# Fitting a nanobody to a KTSC domain

How does a binder grip a surface where glutamates and arginines lie among aromatic rings and prolines? Charged groups are costly to pull out of water without a partner, while rings invite close packing. A KTSC domain-containing protein from Comamonadaceae poses this problem to a 124-residue nanobody.

Target sequence: MHYDKSLHRDHVKSEAVRSIGYDEREWVLQVRFNNGKLYNYFRVPPHEFHALRGAESIGAYLNREIKPYYEYEEAETEASGG

Starting nanobody: DVQLVESGGGLVQPGGSLRLSCAYSGSISGRPIMDWYRQAPGKERELVAGIVRGSTNYADSTNYADSVKGRFTISRDSAKNTVYLQMNSLKPEDTAVYYCNAQVVLRGKLQQYWGQGTQVTVSS

Modelled complex:
């Protein structure tokens, strides 16, 4: 899977995650990590994004409920414009 | 290792109904993404329906090929590790081998597992 849009992302309180954004049309979750890396997670339904956003630990939720179940790919690091 | 076992196929009249089952076992745990595919003679295998995991507060999300929307329903019984395809208002065009597919993600890449398939024949 490939996704080349830069989404609006909201900052979150997390040791690992800086911001998260979601494309409801394409079902793509986009995550900026505190190390600067950007990842796209594919085929993520809206309710899963809402669960992630409301989780007590966004980083733990991502590792337990997202990474094992959804295909993902590192996005290009140039977020603006692209 | 992952094992998928389909059942419930058979011969049915147009307008009839069948319920397919897919039991999954092995190294799959939790609520995996599961799809039903079908392949008619001389055609490519096509996606029929998919079920994407739910949570405590949300039902599973489902998607369907346009040709089956409104007639087929995919569902999951997680206690039995089983996915179902309820097929109503069957047409001769639905005749195919139906395959269950499970998806496991390793290092960001999908690994897919397939059942052996079950034949559905809708006779006119």
């Amino acid at each position: 899977m490939h996704y080349d849009k830069s989404l609006h992302r909201d900052h979150v309180k997390s040791e690992a995650v800086r911001s998260i954004g979601y494309d409801e049309r394409e079902w793509v979750l986009q995550v900026r990590f505190n190390n600067g890396k950007l990842y796209n997670y594919f085929r993520v339904p809206p309710h899963e994004f809402h669960a992630l956003r409301g989780a007590e630990s966004i980083g733990a939720y991502l590792n337990r409920e997202i990474k094992p179940y959804y295909e993902y790919e590192e996005a290009e690091t140039e977020a603006s414009g692209g | 290792d992952v094992q998928l076992v389909e059942s419930g196929g058979g011969l049915v009249q147009p307008g009839g109904s069948l319920r397919l089952s897919c039991a999954y076992s092995g190294s799959i745990s939790g609520r995996p993404i599961m799809d039903w595919y079908r392949q008619a003679p001389g055609k490519e295998r096509e996606l029929v329906a998919g079920i994407v995991r739910g949570s405590t507060n949300y039902a599973d999300s489902t998607n369907y090929a346009d040709s089956v929307k409104g007639r087929f329903t995919i569902s999951r019984d997680s206690a039995k590790n089983t996915v179902y395809l309820q097929m109503n208002s069957l047409k001769p065009e639905d005749t195919a081998v139906y395959y269950c597919n499970a998806q496991v993600v390793l290092r960001g890449k999908l690994q897919q597992y397939w059942g052996q398939g079950t034949q559905v024949t809708v006779s006119s």

All structures and binding effects here are computed, not measured, and may be mistaken. Numbering runs sequentially along each chain, with no antibody scheme. Mutations are always in the binder and are made on the parent, the best design so far.

## Variant 1

Suppose someone changes Val52 to Tyr and Leu110 to Thr. Is that an upgrade for binding?

Prediction: No, a downgrade. In the parent, CDR2's Val52 rests on target Pro45 and CDR3's Leu110 on target Glu71. The variant cannot be placed reliably, so crowding by the larger tyrosine is only a guess.

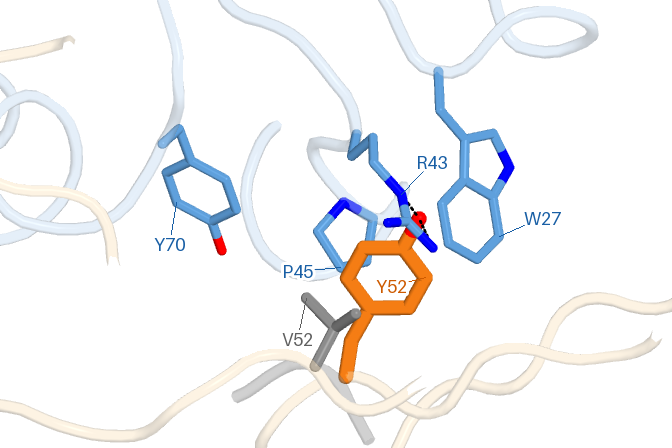
Val52 to Tyr, with the old side chain gray, the new one orange, and target Trp27, Arg43, Pro45 and Tyr70 blue. Only one of the repeated predictions is pictured each time, with dashes for its possible hydrogen bonds; a bond that most other predictions lack is treated as absent in the text.

## Variant 2

With Asp35 to Asn and Val105 to Ile, is the variant a stronger binder than the parent, or a weaker one?

Prediction: A weaker one. CDR1's Asp35 forms a salt bridge with target Arg43, while CDR3's Val105 nestles against target Tyr69, Tyr70 and Glu71. The new arrangement is uncertain, but neutral asparagine plausibly forfeits the charge attraction.

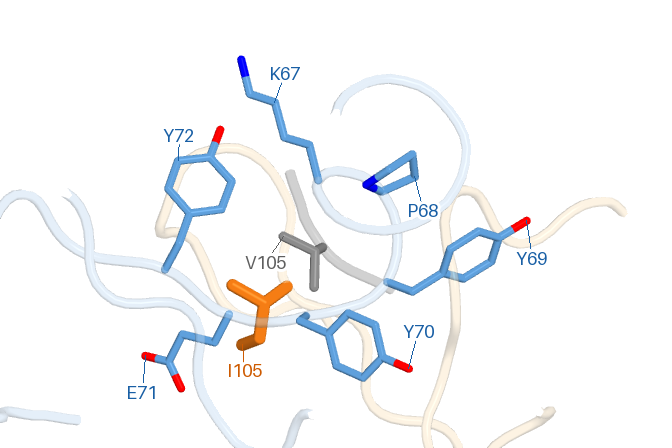
Val105 to Ile, overlaid on the parent's pose, near target Tyr69, Tyr70 and Glu71.

## Variant 3

How would you characterise the effect of Gly50 to Asn and Val105 to Ile?

Prediction: Unfavourable; binding suffers. CDR2's Gly50 only grazes target Arg43, and no dependable model shows the replacements' contacts. Ile105 features in this setback and the previous one, making its extra bulk a suspect, though it is never tested alone.

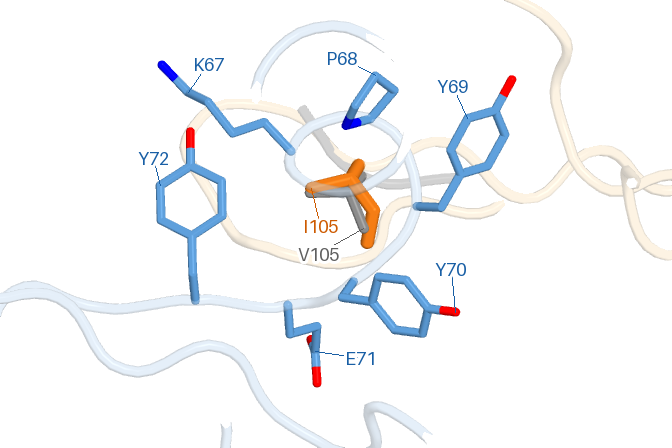
Val105 to Ile beside the target stretch from Lys67 to Tyr72.

## Variant 4

Would changing Tyr58 to Met and Gly108 to Arg be an upgrade?

Prediction: No, a downgrade. CDR2's Tyr58 leans on target His47, and CDR3's Gly108 hydrogen-bonds to target Tyr72, backbone to backbone. Glycine permits backbone shapes that other residues resist, so arginine may disturb that bond, although the variant's placement is unresolved.

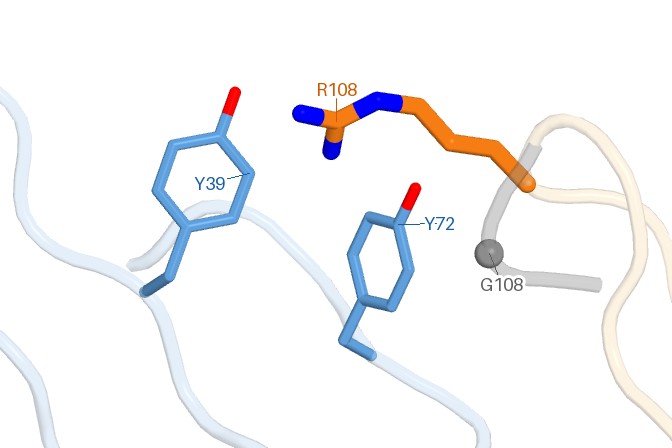
Gly108 to Arg, overlaid on the parent's pose, with target Tyr39 and Tyr72.

## Variant 5

Do Tyr58 to Arg and Leu110 to Ala make a stronger binder or a weaker one?

Prediction: A much stronger one, which becomes the parent. Arg58 still touches target His47, Ala110 still meets target Glu71, and the binder's framework residue Asn63 gains contact with target Trp27. Such modest changes hardly explain the large gain. Added positive charge near the target's glutamates may help, as may reduced bulk at 110.

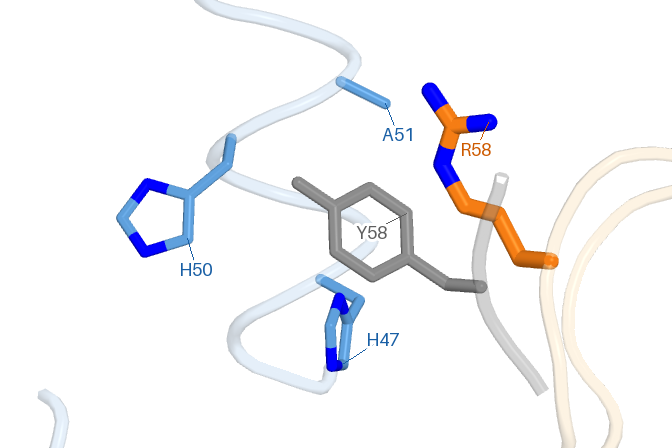
Tyr58 to Arg with target His47, His50 and Ala51.

## Variant 6

What effect do Arg31 to Ala and Ile33 to Phe have on binding?

Prediction: An unfavourable one. In this parent, CDR1's Arg31 forms a salt bridge with target Glu48, hydrogen-bonds to the target's Glu65 backbone and lies against its Tyr69. Alanine loses all of this. Phe33 keeps isoleucine's contact with target Arg43 and adds target Tyr70. Elsewhere, binder Arg58 pairs with Glu48, while binder Ser61 leaves target Trp27. Losing Arg31 probably outweighs the gains.

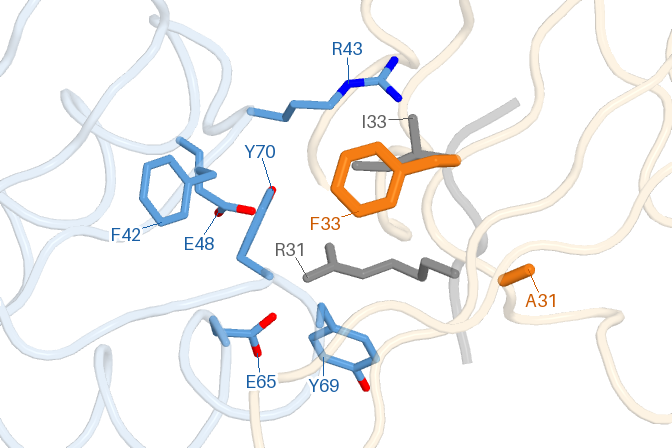
Arg31 to Ala and Ile33 to Phe with target Arg43, Glu48, Glu65, Tyr69 and Tyr70.

## Variant 7

Suppose someone changes Arg107 to Tyr and Ala110 to Leu. Is that an upgrade?

Prediction: No, a steep downgrade. CDR3's Arg107 merely brushes target Tyr72, whereas tyrosine settles on target Pro68. However, Leu110 scarcely reaches target Glu71, and binder Gly108 loses its backbone bond to Tyr72. The loop appears to shift out of alignment.

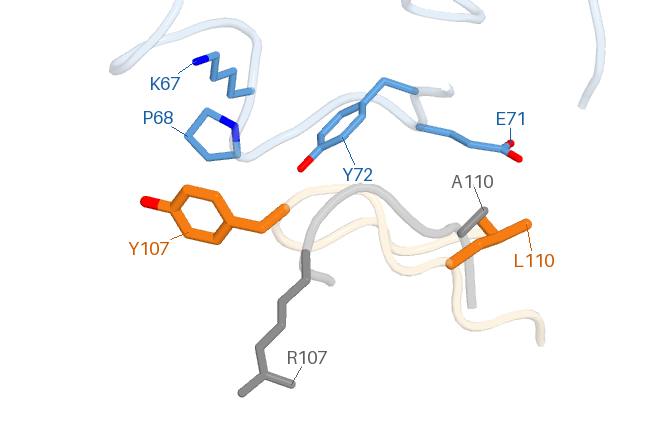
Arg107 to Tyr and Ala110 to Leu with target Pro68, Glu71 and Tyr72.

## Variant 8

Which better describes the variant with Arg58 to Thr and Gly108 to Met: stronger or weaker?

Prediction: Much weaker. Thr58 maintains contact with target His47 but has no charge. Met108 presses against target Tyr72 in place of the backbone hydrogen bond. That packing, even with a new contact between binder Val105 and target Pro68, seems poor compensation.

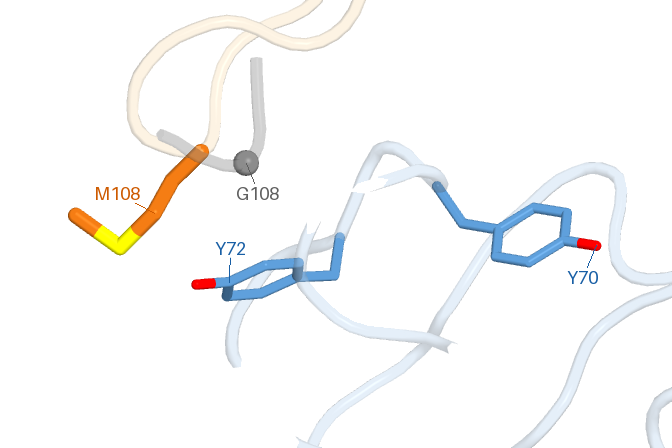
Gly108 to Met with target Tyr70 and Tyr72.

## Variant 9

How would you characterise Arg58 to Phe combined with Gly108 to Met?

Prediction: Unfavourable; binding suffers. Phe58 lets go of target His47, and Met108 trades the backbone bond for contact with target Lys67. Binder Val52 reaches target Trp27 and binder Ser55's backbone bonds to target Glu48, apparently without repaying those losses.

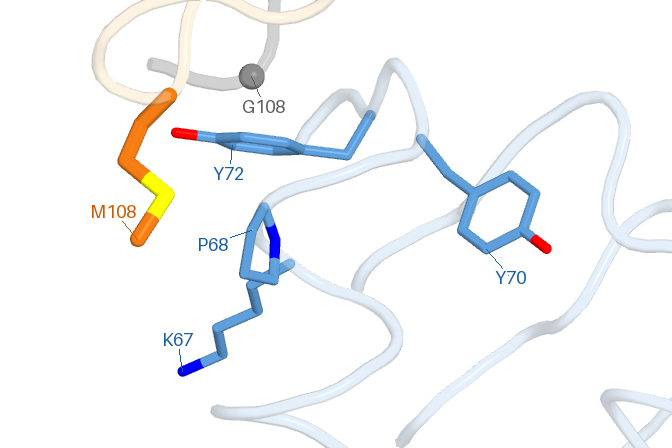
Gly108 to Met with target Lys67, Pro68, Tyr70 and Tyr72.

## Variant 10

Would Asp35 to Leu and Gly108 to Asp upgrade binding?

Prediction: No, they downgrade it sharply. No trustworthy pose emerges. Leucine cannot form a salt bridge with target Arg43, and replacing glycine may again disrupt the bond to target Tyr72. Either could be responsible.

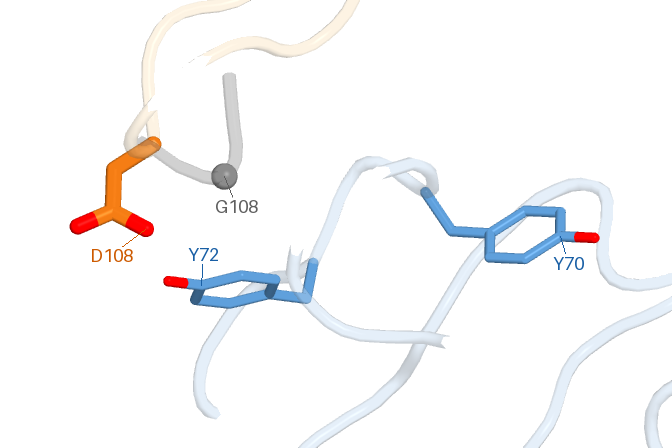
Gly108 to Asp, overlaid on the parent's pose, with target Tyr70 and Tyr72.

## Variant 11

Is the binder stronger or weaker with Gly30 to Ser and Pro32 to Ala?

Prediction: Stronger, and both mutations carry forward. Gly30 only skims target Tyr69, Pro32 has no lasting contact, and neither replacement engages the target. Binder Ser55 gains a backbone bond to target Glu48 and binder Val105 meets target Pro68, while binder Arg31 loses its bond to the target's Glu65 backbone. The benefit is probably indirect, perhaps through CDR1's shape.

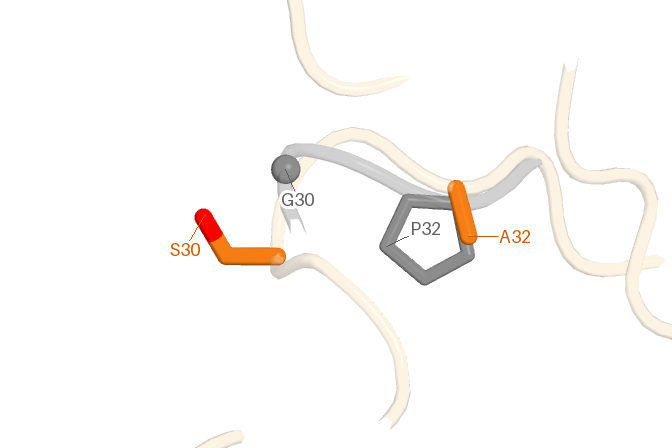
Gly30 to Ser and Pro32 to Ala, with the old binder overlaid on the new pose and no target residue near enough to draw.

## Variant 12

What do Thr56 to Trp and Arg107 to Gln do to binding?

Prediction: The effect is neutral, so the parent stays. CDR2's Thr56 lightly touches target His47, Glu48, Ala51 and Tyr61, whereas tryptophan rests on Ala51. Gln107, like arginine, only grazes target Tyr72, and binder Arg31 regains its bond to the target's Glu65 backbone. Both mutated positions seem peripheral.

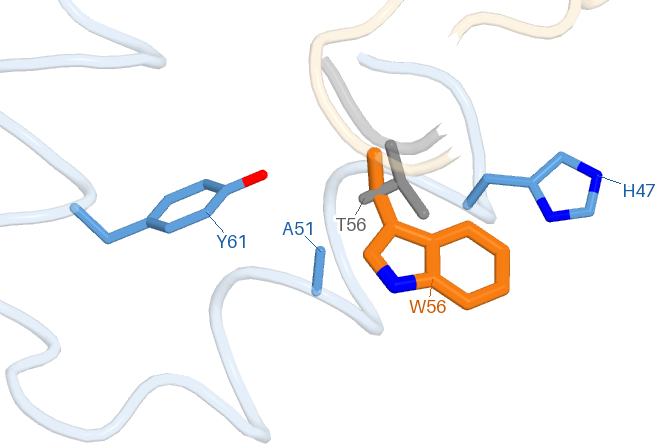
Thr56 to Trp with target His47, Ala51 and Tyr61.

## Variant 13

Suppose someone changes Arg31 to Ser and Arg107 to Tyr. Is that an upgrade?

Prediction: No, a downgrade. Ser31 still touches target Tyr69 but gives up arginine's salt bridges to target Glu48 and Glu65. Position 107 remains at the fringe of target Tyr72. Binder Arg58 picks up Glu48, which seemingly cannot offset the missing charge.

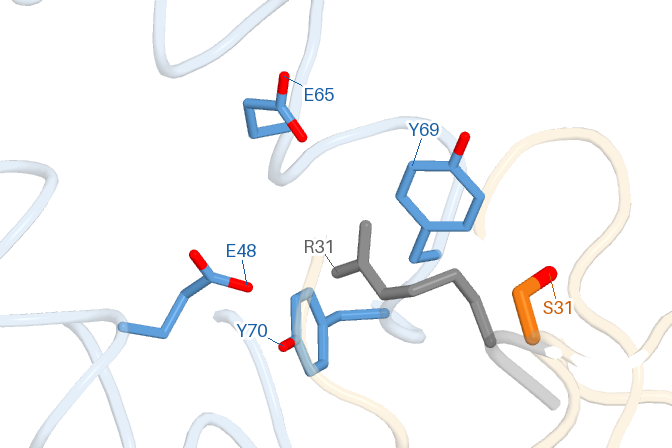
Arg31 to Ser with target Glu48, Glu65, Tyr69 and Tyr70.

## Variant 14

Do Asp35 to Glu and Ala110 to Asn give a stronger binder or a weaker one?

Prediction: A far weaker one. Its binding geometry is unclear. Glutamate keeps the charge that pairs with target Arg43 but may be too long. Alternatively, asparagine may fit poorly where alanine meets target Glu71.

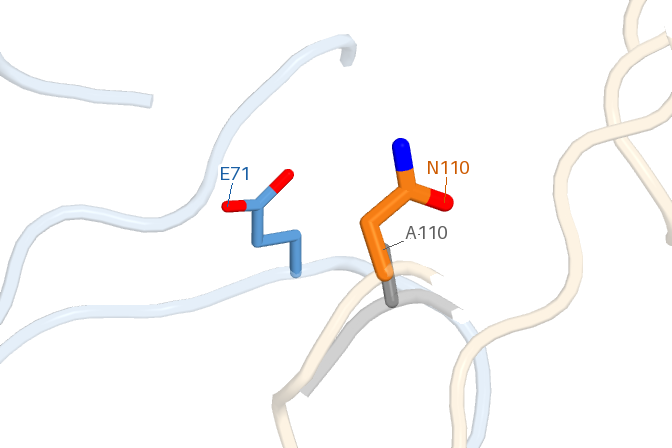
Ala110 to Asn with target Glu71.

## Variant 15

How would you characterise the effect of Asp35 to Val and Ser55 to Glu?

Prediction: Strongly unfavourable. In the parent, CDR2's Ser55 hydrogen-bonds to target Glu48 and Tyr61 and touches target Glu65. Glutamate there could be repelled, while valine removes the charge facing target Arg43. Without a reliable pose, both explanations are tentative.

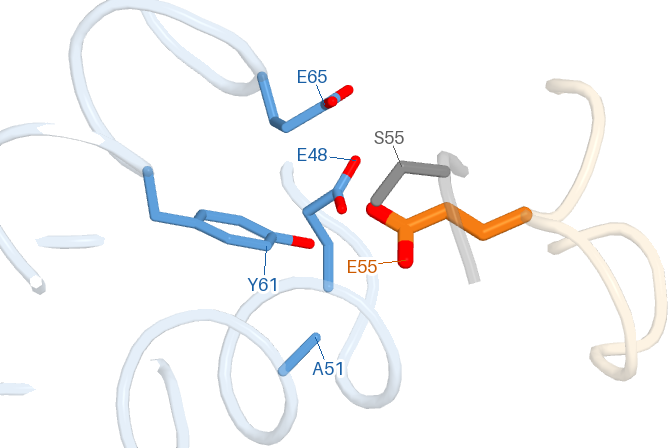
Ser55 to Glu, overlaid on the parent's pose, with target Glu48, Tyr61 and Glu65.

## Variant 16

Would Arg31 to Ser together with Gly54 to Arg be an upgrade?

Prediction: No, a large downgrade. CDR2's Gly54 sits just within reach of target Glu48 and Tyr70, yet arginine there does not rescue the removal of Arg31 and its salt bridges. It may add crowding, though the variant's contacts are undetermined.

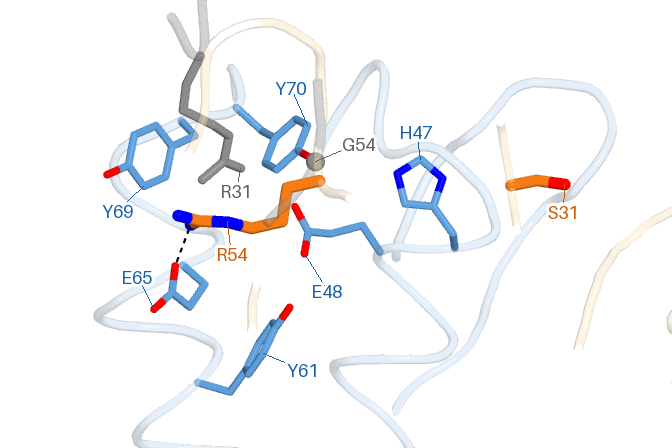
Arg31 to Ser and Gly54 to Arg with target Glu48, Glu65, Tyr69 and Tyr70.

## Variant 17

With Arg53 to Phe and Ser55 to Gly, is the binder stronger or weaker?

Prediction: Stronger, and it becomes the parent. CDR2's Arg53, paired with target Glu48 and Glu65 in the starting design, by now only brushes target Tyr70. Neither new residue holds a stable contact, so Ser55's hydrogen bonds disappear, and binder Val105 also leaves target Pro68. In exchange, binder Arg58 forms salt bridges with Glu48 and Glu65, and binder Arg31 recovers its bond to Glu65's backbone. The mutations may clear Arg58's path to these acids.

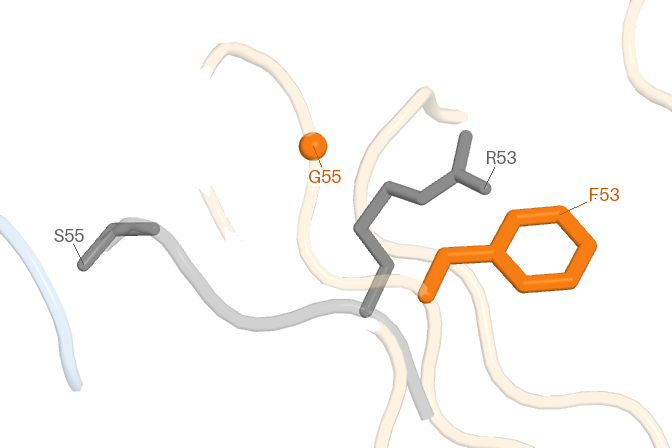
Arg53 to Phe and Ser55 to Gly, with the old binder overlaid on the new pose and no target residue near enough to draw.

## Variant 18

What effect do Arg31 to Asn and Gly50 to Thr have?

Prediction: An unfavourable one; binding suffers. Asn31 retains only the contact with target Tyr69, and binder Ser61 slips off target Trp27. Thr50 and binder Gln103 gain hydrogen bonds to target Arg43, but these are probably worth less than Arg31's salt bridges.

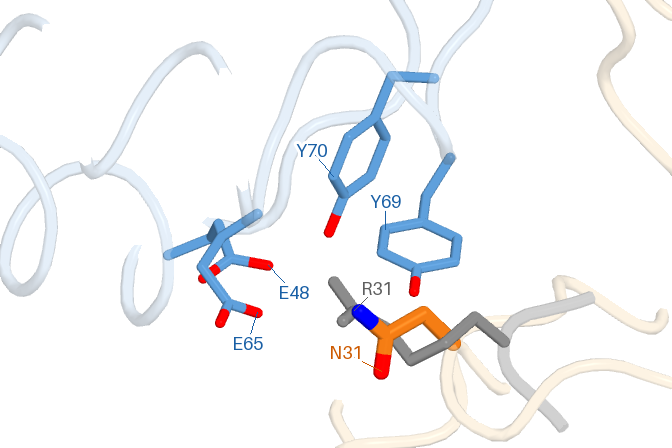
Arg31 to Asn with target Glu48, Glu65, Tyr69 and Tyr70.

## Variant 19

Suppose someone changes Ile33 to Glu and Gly108 to Ile. Is that an upgrade?

Prediction: No, a severe downgrade. The variant has no convincing pose. Glutamate might attract target Arg43 but sacrifices isoleucine's nonpolar packing against it, and branched Ile108 may strain the backbone bond to target Tyr72.

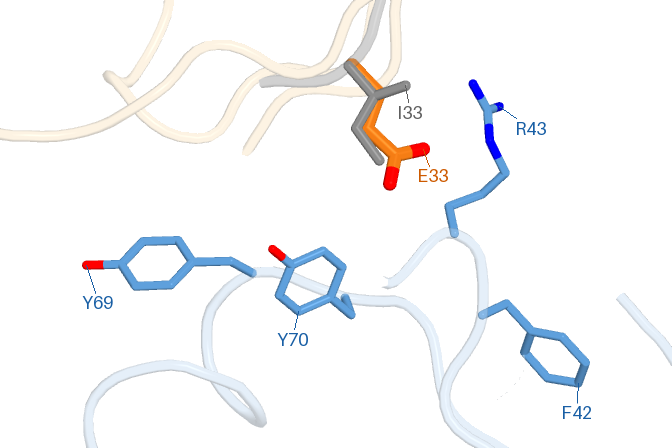
Ile33 to Glu, overlaid on the parent's pose, with target Phe42, Arg43, Tyr69 and Tyr70.

## Which design comes out on top?

Variant 17 is the overall best, with a confidently modelled interface and far stronger predicted binding than the start. It carries Gly30 to Ser, Pro32 to Ala, Arg53 to Phe, Ser55 to Gly, Tyr58 to Arg and Leu110 to Ala.

Final nanobody: DVQLVESGGGLVQPGGSLRLSCAYSGSISSRAIMDWYRQAPGKERELVAGIVFGGTNRADSTNYADSVKGRFTISRDSAKNTVYLQMNSLKPEDTAVYYCNAQVVLRGKAQQYWGQGTQVTVSS

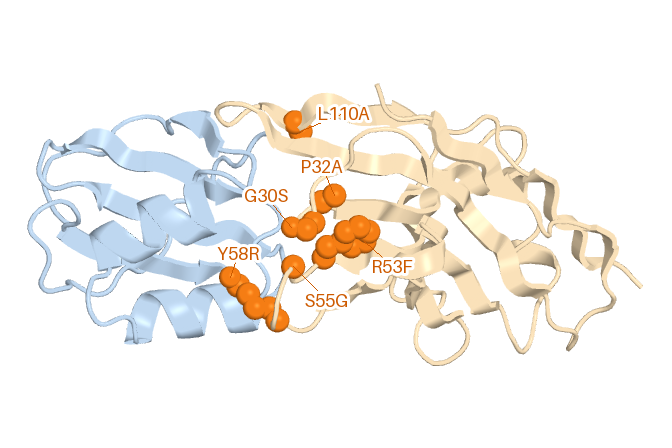
The whole final complex, with the target pale blue, the binder pale orange and side chains that differ from the start as orange spheres.

## What does this target want from a binder?

Because the mutations come in pairs, single-position preferences are inferences. The predictions favour matched charges: binder Arg31 and Arg58 facing target Glu48 and Glu65, and binder Asp35 facing target Arg43. They also favour glycine at binder position 108, whose backbone bonds to that of target Tyr72.

Compact side chains supply the surrounding packing. Binder Ile33 meets target Arg43, Val52 meets target Pro45, Val105 lies along target Tyr69 through Glu71, and Ala110 touches target Glu71. In the binder's framework, polar Ser61 and Asn63 rest on target Trp27, with Ser61 also hydrogen-bonding to target His47.

The predictions argue against replacing binder Arg31, Asp35 or Gly108, since every variant that does so fares worse. They also caution against placing an acid beside the target's glutamates, or accepting new packing at the price of the backbone bond to target Tyr72.